Side-chain requirements of a minibinder against a DUF4258 domain-containing protein

The target was a DUF4258 domain-containing protein from Betaproteobacteria, or possibly one domain of it. Its binding site combined helical, strand and loop residues. All structures and binding outcomes described here were predicted by computation, and none came from an assay.

Target sequence: MSSYKSLSDFEVLQDVRALVRRNRIRFTVHAEERMAERGFDRSQVRDCLSSGFFVERPSLPNRNGVVEYKFNMQAVIDGDTMQVVASLRPDENVVVITVIDSN

Starting sequence of the 86-residue minibinder: METKEEILKKYKFYVIQFLESFLKSGNKSEKIFDIFAKLLLNQIKLDVEENKGSEDEEKKKIYKKKVEFYLEIIELIEEIKKILFQ

In silico complex, binder last:
Amino acid sequence: MSSYKSLSDFEVLQDVRALVRRNRIRFTVHAEERMAERGFDRSQVRDCLSSGFFVERPSLPNRNGVVEYKFNMQAVIDGDTMQVVASLRPDENVVVITVIDSN
Amino acid sequence: METKEEILKKYKFYVIQFLESFLKSGNKSEKIFDIFAKLLLNQIKLDVEENKGSEDEEKKKIYKKKVEFYLEIIELIEEIKKILFQ
């Protein structure tokens, strides 16, 4: 059997936590622009990814042979909720796509 | 196919993450506790609802077990809140 096993939501969360601890996190130009616009720095985004929970279930993998989970993670940062939209490439990295205010 | 033990281990992890996050926060008020608890409960609810409405008997059993754990966690959160805030 050589098919790639998909991750459960729990496994996705744990992999995100592990990669953030190893500083395997990247930010797109778009994410940096949104962070500046909304007053969030990289440390706050890392805190959200280290302690937050999913808003909805991560997207299923299997897009053209690339295993990638898209997710929206929410946490309380500095007394307010924030949401981080990112993608996970398992055991590789987390890419932050954008940041959303709690409201 | 998730076992009862696997579900419990997962929910314990979520609860521990919730507590660590709250205790590390600079604001330990009851209002902030409630916000952290809401995020935790949403995470567990997403997991419970994964099996909701299935016609598969095994998935129905899993769903009912997850609902039982979810209700117990709500009670646990209320007990912790009483200890912390009276």

In the starting model, the binder's first helix laid Lys10, Phe13 and Tyr14 against target Phe10, while Gln17 hydrogen-bonded to target Arg17. Its second helix ran from the target strand at Gln74 to Val76 across the loop from Phe53 to Arg57. Each round altered the parent sequence, meaning the best design up to that point. All substitutions were in the binder.

In round 1, the Leu39→Lys and Leu46→Ile variant was compared with the parent sequence, and its predicted binding was judged far worse. No reliable complex emerged. In the second helix, Leu39 had rested on target Gln74 and Ala75, and Leu46 on Phe54, Glu56 and Arg57. Burying a charge at 39 or branching the side chain near the backbone at 46 could each have spoiled the fit.

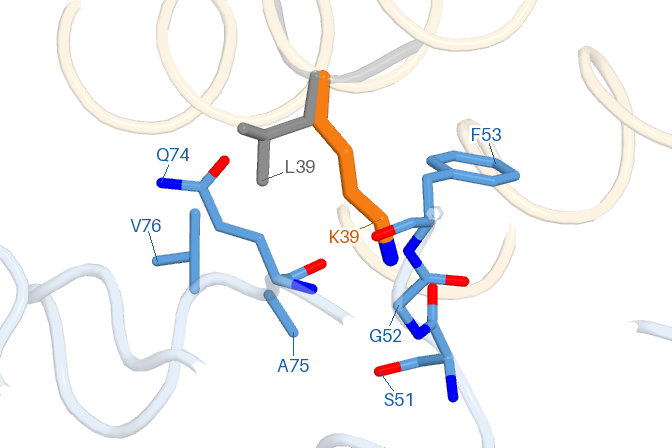
Leu39→Lys laid onto the parent pose near target Phe53 and Gln74 to Val76, with the old side chain gray, the new one orange and target residues blue. These views use one predicted model apiece and draw its polar contacts as dashes; only those that persist from model to model count as bonds in the text.

Round 2 combined Leu39→Met with Lys59→Asp, and the result was improved predicted binding. Met39 kept the contacts with target Gln74 and Ala75 and extended to Val76 and Thr81, as suits a longer, flexible, nonpolar chain. Position 59, in the third helix, made no lasting target contact, so methionine was the likelier cause, although it was not isolated. Binder Glu50 also came close to the like charge of target Asp9. Both substitutions were carried forward.

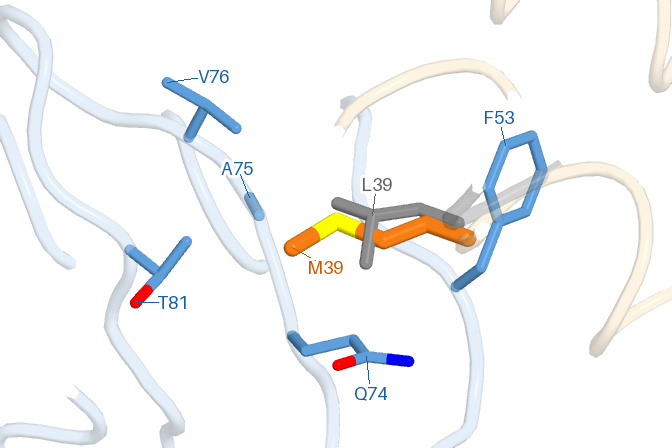
Leu39→Met beside target Gln74, Ala75, Val76 and Thr81.

In round 3, predicted binding by the Tyr14→Asp and Glu50→Gln variant trailed far behind that of the parent sequence. Its position on the target could not be established. Tyr14 had covered target Phe10, Leu13 and Phe53, a hydrophobic patch ill suited to a small carboxylate. This was the more plausible liability, though glutamine also gave up the salt bridge from Glu50 to target Arg57.

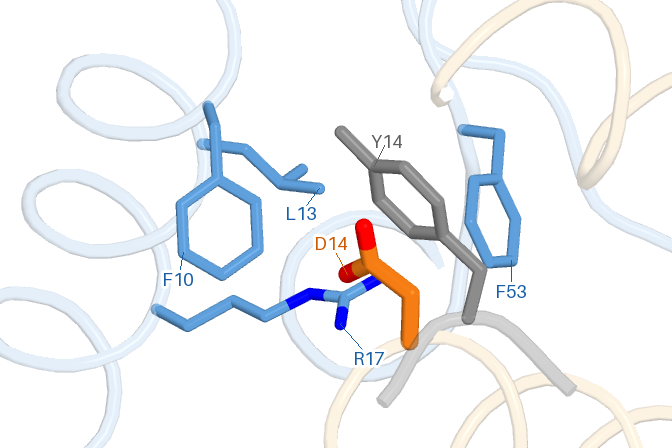
Tyr14→Asp with target Phe10, Leu13, Arg17 and Phe53.

Round 4 tested Gln17→Met alone, and the predicted outcome was a loss of affinity. Gln17 had hydrogen-bonded to target Arg17 and leaned on Phe53. Methionine touched both and added Leu13, while binder Ser21 gained a hydrogen bond to the backbone of target Ser51. In this parent, the additions apparently did not repay the lost bond to the arginine.

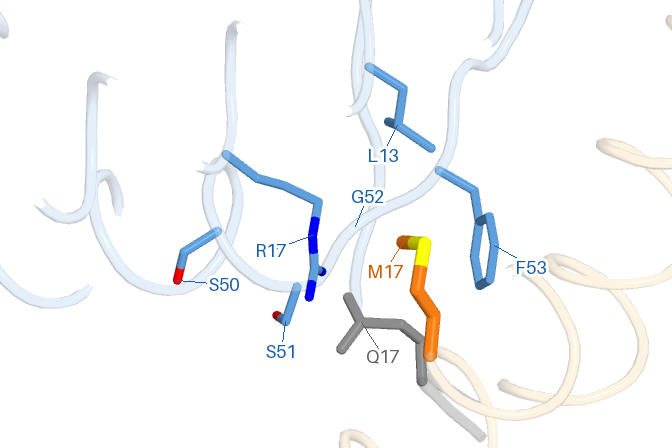
Gln17→Met with target Leu13, Arg17 and Phe53.

In round 5, the Ile32→Glu and Leu40→Arg variant was set against the parent sequence, and its computed binding was judged much poorer. The model offered no credible docking. Both substitutions put charges in place of nonpolar side chains in the second helix. Ile32 had only grazed target Gly79, whereas Leu40 had sat against Phe53, making arginine the stronger suspect.

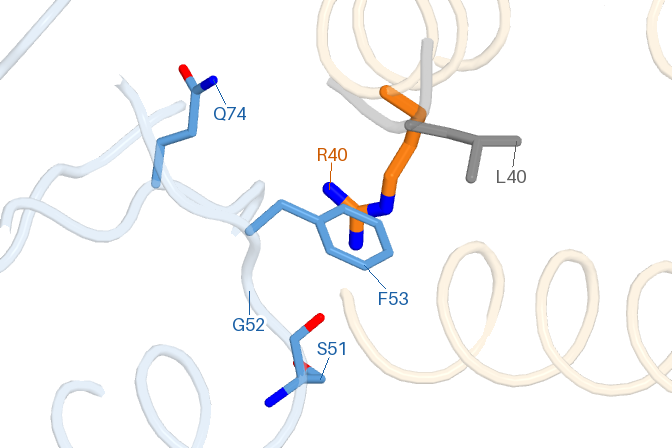
Leu40→Arg laid onto the parent pose near target Ser51, Gly52, Phe53 and Gln74.

Round 6 paired Lys10→Arg with Gln17→Met, and the verdict was poorer predicted binding. Arginine lay on target Phe10 as lysine had, and Met17 again traded its hydrogen bond for packing. Among several shifts elsewhere, binder Tyr14 lost target Phe53, and Met39 moved from Val76 toward Phe53. Since Gln17→Met was already unfavorable alone, arginine evidently provided no rescue.

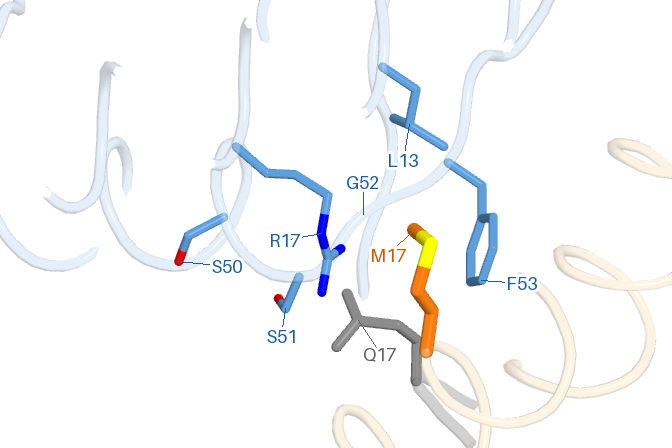
Gln17→Met with target Leu13, Arg17, Ser51 and Phe53.

In round 7, predicted binding by the Gln17→Thr and Glu50→Tyr variant resembled that of the parent sequence, which was retained. Threonine lost the hydrogen bond to target Arg17 and settled against Ser51 and Phe53. Tyrosine still lay along target Arg57, giving up the salt bridge but also removing the negative charge near Asp9. Gains and losses may have cancelled, or both substitutions may have been nearly neutral.

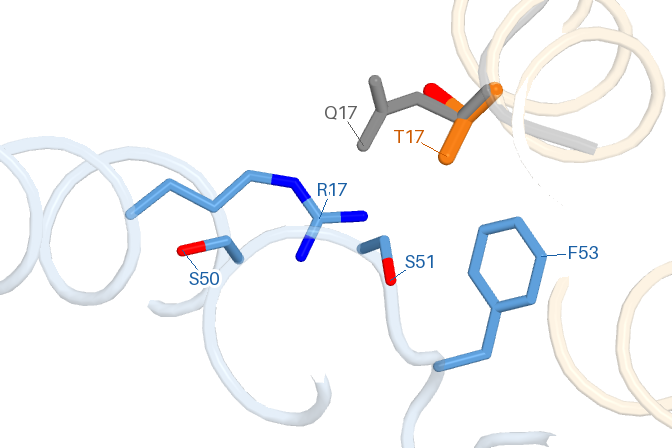
Gln17→Thr with target Arg17, Ser50, Ser51 and Phe53.

Round 8 introduced Ser25→Asn, Glu50→Ile and Lys61→Ile, and the predicted outcome was a gain of affinity. Ile50 kept the contact with target Arg57, whose long aliphatic stem can accept a nonpolar partner, while shedding both the salt bridge and the likely repulsion from Asp9. In the binder's loop, Asn25 brushed target Val76, Asp78 and Gly79, where serine had made no consistent contact. Position 61, in the third helix, remained without a steady target partner. The credit could not be divided, and all three entered the parent sequence.

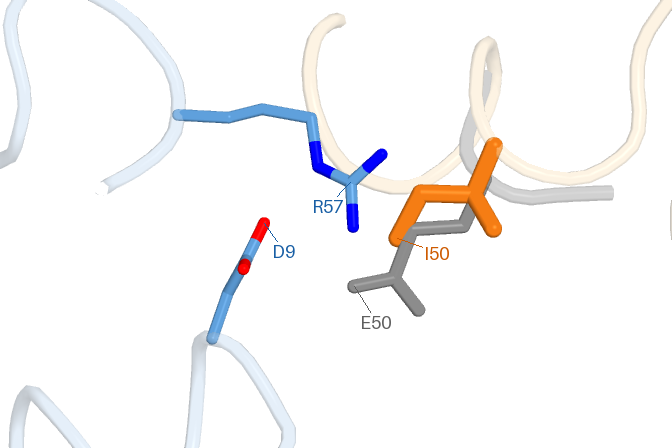
Glu50→Ile with target Asp9 and Arg57.

In round 9, the Gln43→Tyr and Leu46→Glu variant was assessed against the parent sequence, and its modelled binding was judged far weaker. No dependable bound arrangement was found. Gln43 had nestled against target Phe53 and Phe54 and hydrogen-bonded to the Phe54 backbone, a geometry that tyrosine was unlikely to reproduce. Glutamate at 46 would also have replaced nonpolar packing with a negative charge near target Glu56.

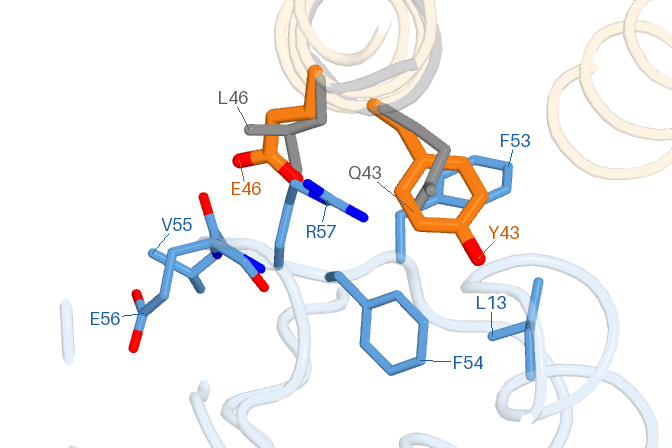
Gln43→Tyr and Leu46→Glu laid onto the parent pose along target Phe53 to Arg57.

Round 10 brought together Asn25→Leu, Phe36→Val and Met39→Glu, and the result was much poorer predicted binding. The complex could not be modelled with confidence. Valine shortened a side chain that had reached target Val76, and leucine removed a polar group at the interface edge. Glutamate put a charge where Met39 had fitted against the target strands, echoing the lysine of round 1, although neither charge was tested alone.

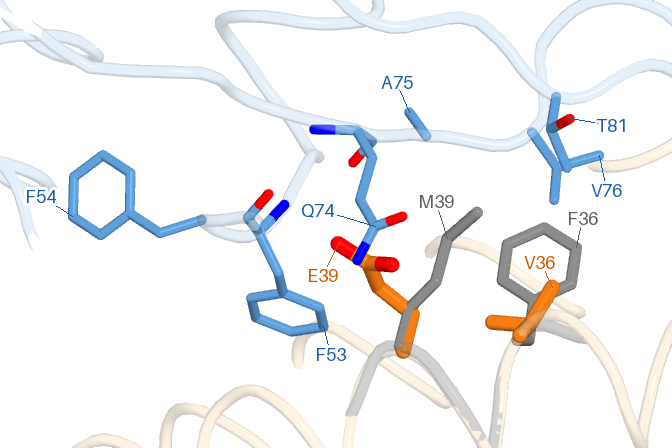
Met39→Glu and Phe36→Val laid onto the parent pose near target Gln74, Ala75, Val76 and Thr81.

In round 11, predicted binding by the Met39→Phe and Gln43→Leu variant fell far short of that of the parent sequence. Again no convincing complex formed. A rigid ring may have been too bulky for the space methionine occupied beside target Gln74 to Val76, and leucine could not hydrogen-bond to the Phe54 backbone. Either might have sufficed.

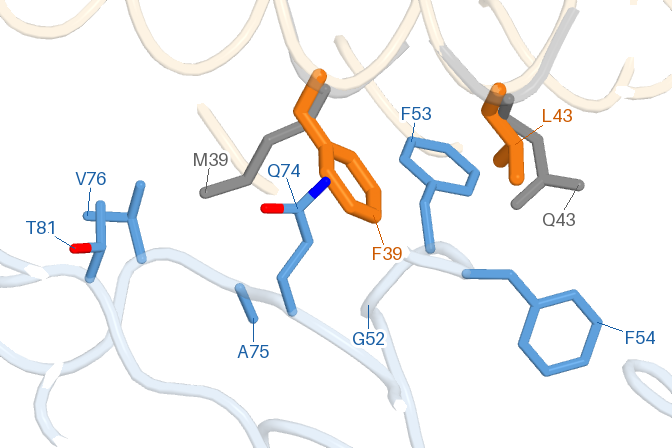
Met39→Phe and Gln43→Leu laid onto the parent pose near target Phe53, Phe54 and Gln74 to Val76.

Round 12 tested Gln43→Asp alone, and the predicted outcome was a large loss of affinity. With no trustworthy placement of the binder remaining, this isolated position 43 as critical. Aspartate is shorter, charged and lacks an amide hydrogen to donate. Together with the tyrosine and leucine variants, it suggested that target Phe53 and Phe54 required glutamine's combination of reach and backbone hydrogen bonding.

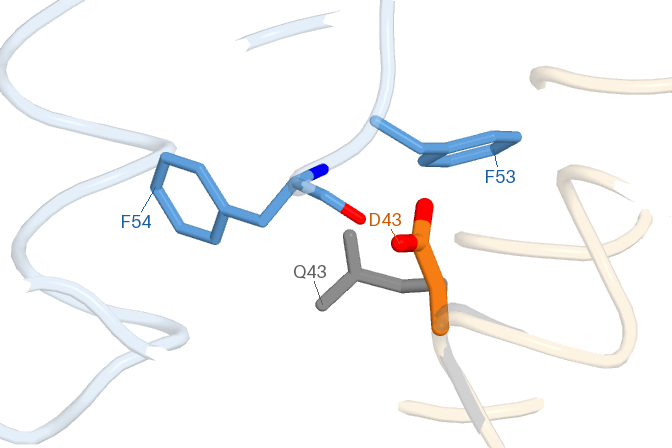
Gln43→Asp laid onto the parent pose beside target Phe53 and Phe54.

In round 13, the Phe13→Ala variant was compared with the parent sequence, and its predicted binding was judged far worse. Alanine still touched target Phe10 but no longer reached Gln14. Binder Tyr14 also lost target Phe53, and Met39 lost Val76 and Thr81. New contacts from binder Phe18, Ser21 and Asn25 did not compensate. The ring in the first helix thus appeared to help seat the wider interface.

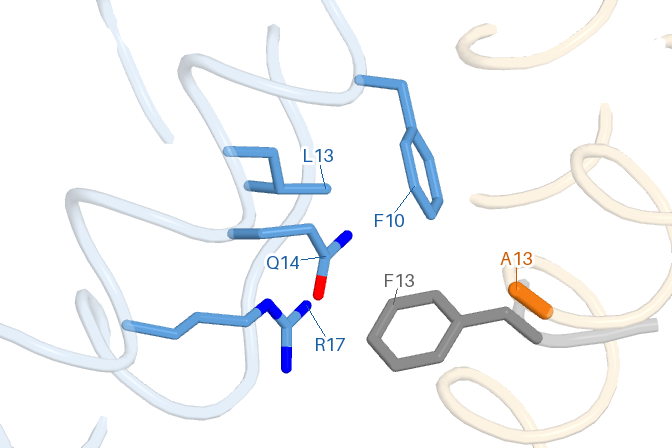
Phe13→Ala with target Phe10, Leu13, Gln14 and Arg17.

Round 14 combined Phe36→His with Ile50→Tyr, and predicted binding was essentially unaffected. Histidine took over the contact with target Val76, and tyrosine that with Arg57. Both positions seemed to tolerate other sizeable side chains, but the parent sequence was kept.

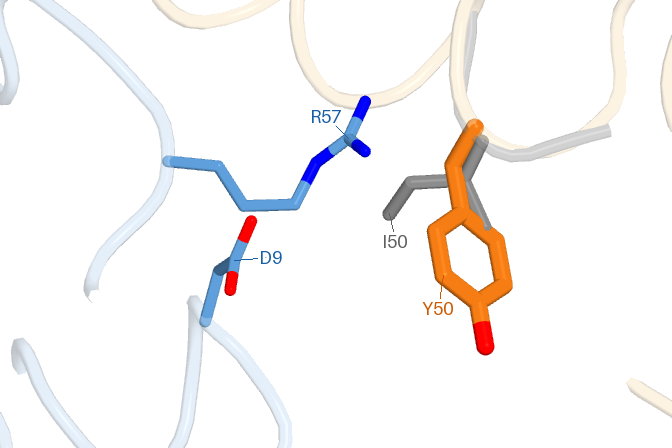
Ile50→Tyr with target Asp9 and Arg57.

In round 15, predicted binding by the Leu40→Met and Ile50→Glu variant trailed that of the parent sequence. Met40 preserved the contact with target Phe53, which binder Phe18 now also reached. Glu50 lay against target Arg57 without recovering its former salt bridge. An unpaired charge would be consistent with round 8, but methionine could equally have been responsible.

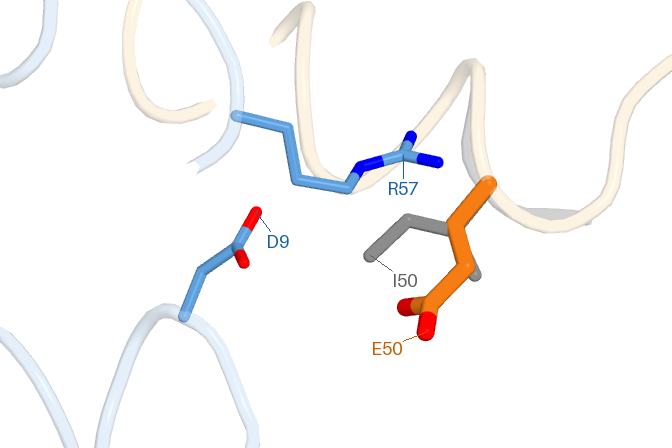
Ile50→Glu with target Asp9 and Arg57.

Round 16 tested Phe36→Met alone, and the predicted outcome was a gain of affinity. Methionine lay on target Val76 as phenylalanine had, but its surroundings changed. Binder Ile32 now met Val76, Asn25 hydrogen-bonded to the Val76 backbone, and Phe18 reached target Phe53. The slimmer, flexible chain perhaps let its neighbors settle closer. The substitution was carried forward.

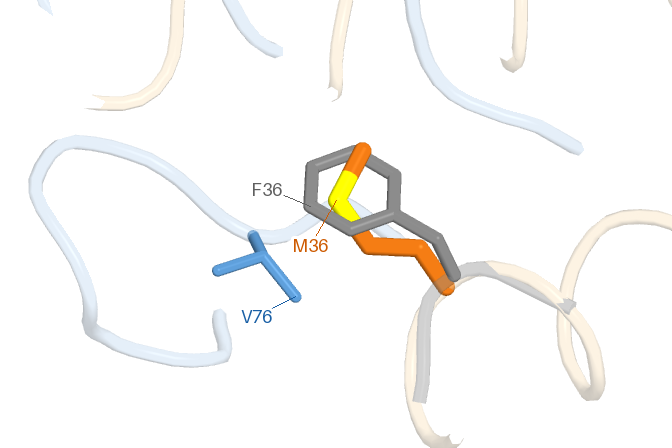
Phe36→Met beside target Val76.

In round 17, the Gln17→Met variant was compared with the updated parent sequence, and its predicted binding was judged about equivalent, so glutamine stayed. As in round 4, the hydrogen bond to target Arg17 gave way to packing on Leu13, Arg17 and Phe53. The bond's value apparently depended on the rest of the binder, and the contacts did not explain why.

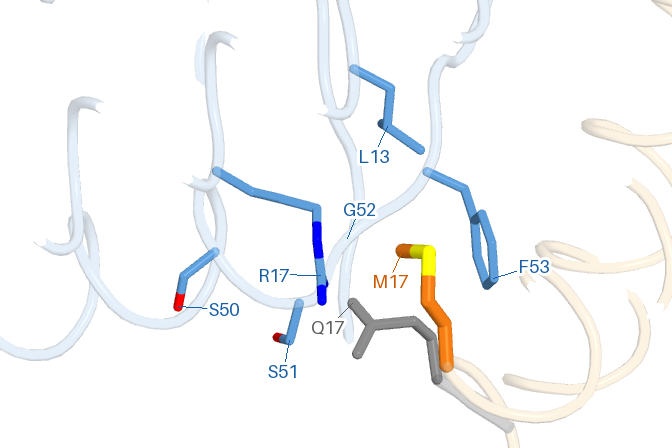
Gln17→Met with target Leu13, Arg17, Ser50 and Phe53.

The best design was therefore that of round 16, carrying Ser25→Asn, Phe36→Met, Leu39→Met, Glu50→Ile, Lys59→Asp and Lys61→Ile. It was predicted to bind far better than the starting design, through a confidently modelled interface.

Final sequence: METKEEILKKYKFYVIQFLESFLKNGNKSEKIFDIMAKMLLNQIKLDVEINKGSEDEEDKIIYKKKVEFYLEIIELIEEIKKILFQ

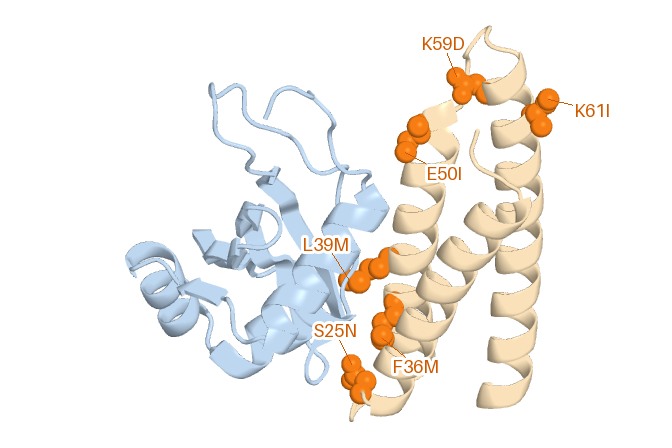
The final complex, with the target pale blue, the binder pale orange and side chains that differ from the start as orange spheres.

Overall, the predictions favored a largely nonpolar binder face secured by hydrogen bonds to the target backbone. The clearest requirements, each shown by a single substitution, were glutamine at 43 against target Phe53 and Phe54, and a large side chain such as phenylalanine at 13 against Phe10 and Gln14. Methionine was preferred to phenylalanine at 36 and, less certainly, to leucine at 39, where both met the target strand around Val76. Tyr14, Leu40 and Leu46 appeared worth keeping for their packing, though they were only changed alongside other residues. Asn25 and Asn42 supplied further backbone hydrogen bonds, the latter untested. Gln17 was never bettered but was sometimes replaceable, and position 50 seemed to suit an uncharged residue along target Arg57. The predictions argued against shrinking position 13, replacing Gln43, or introducing charges at 14, 39, 40 or 46.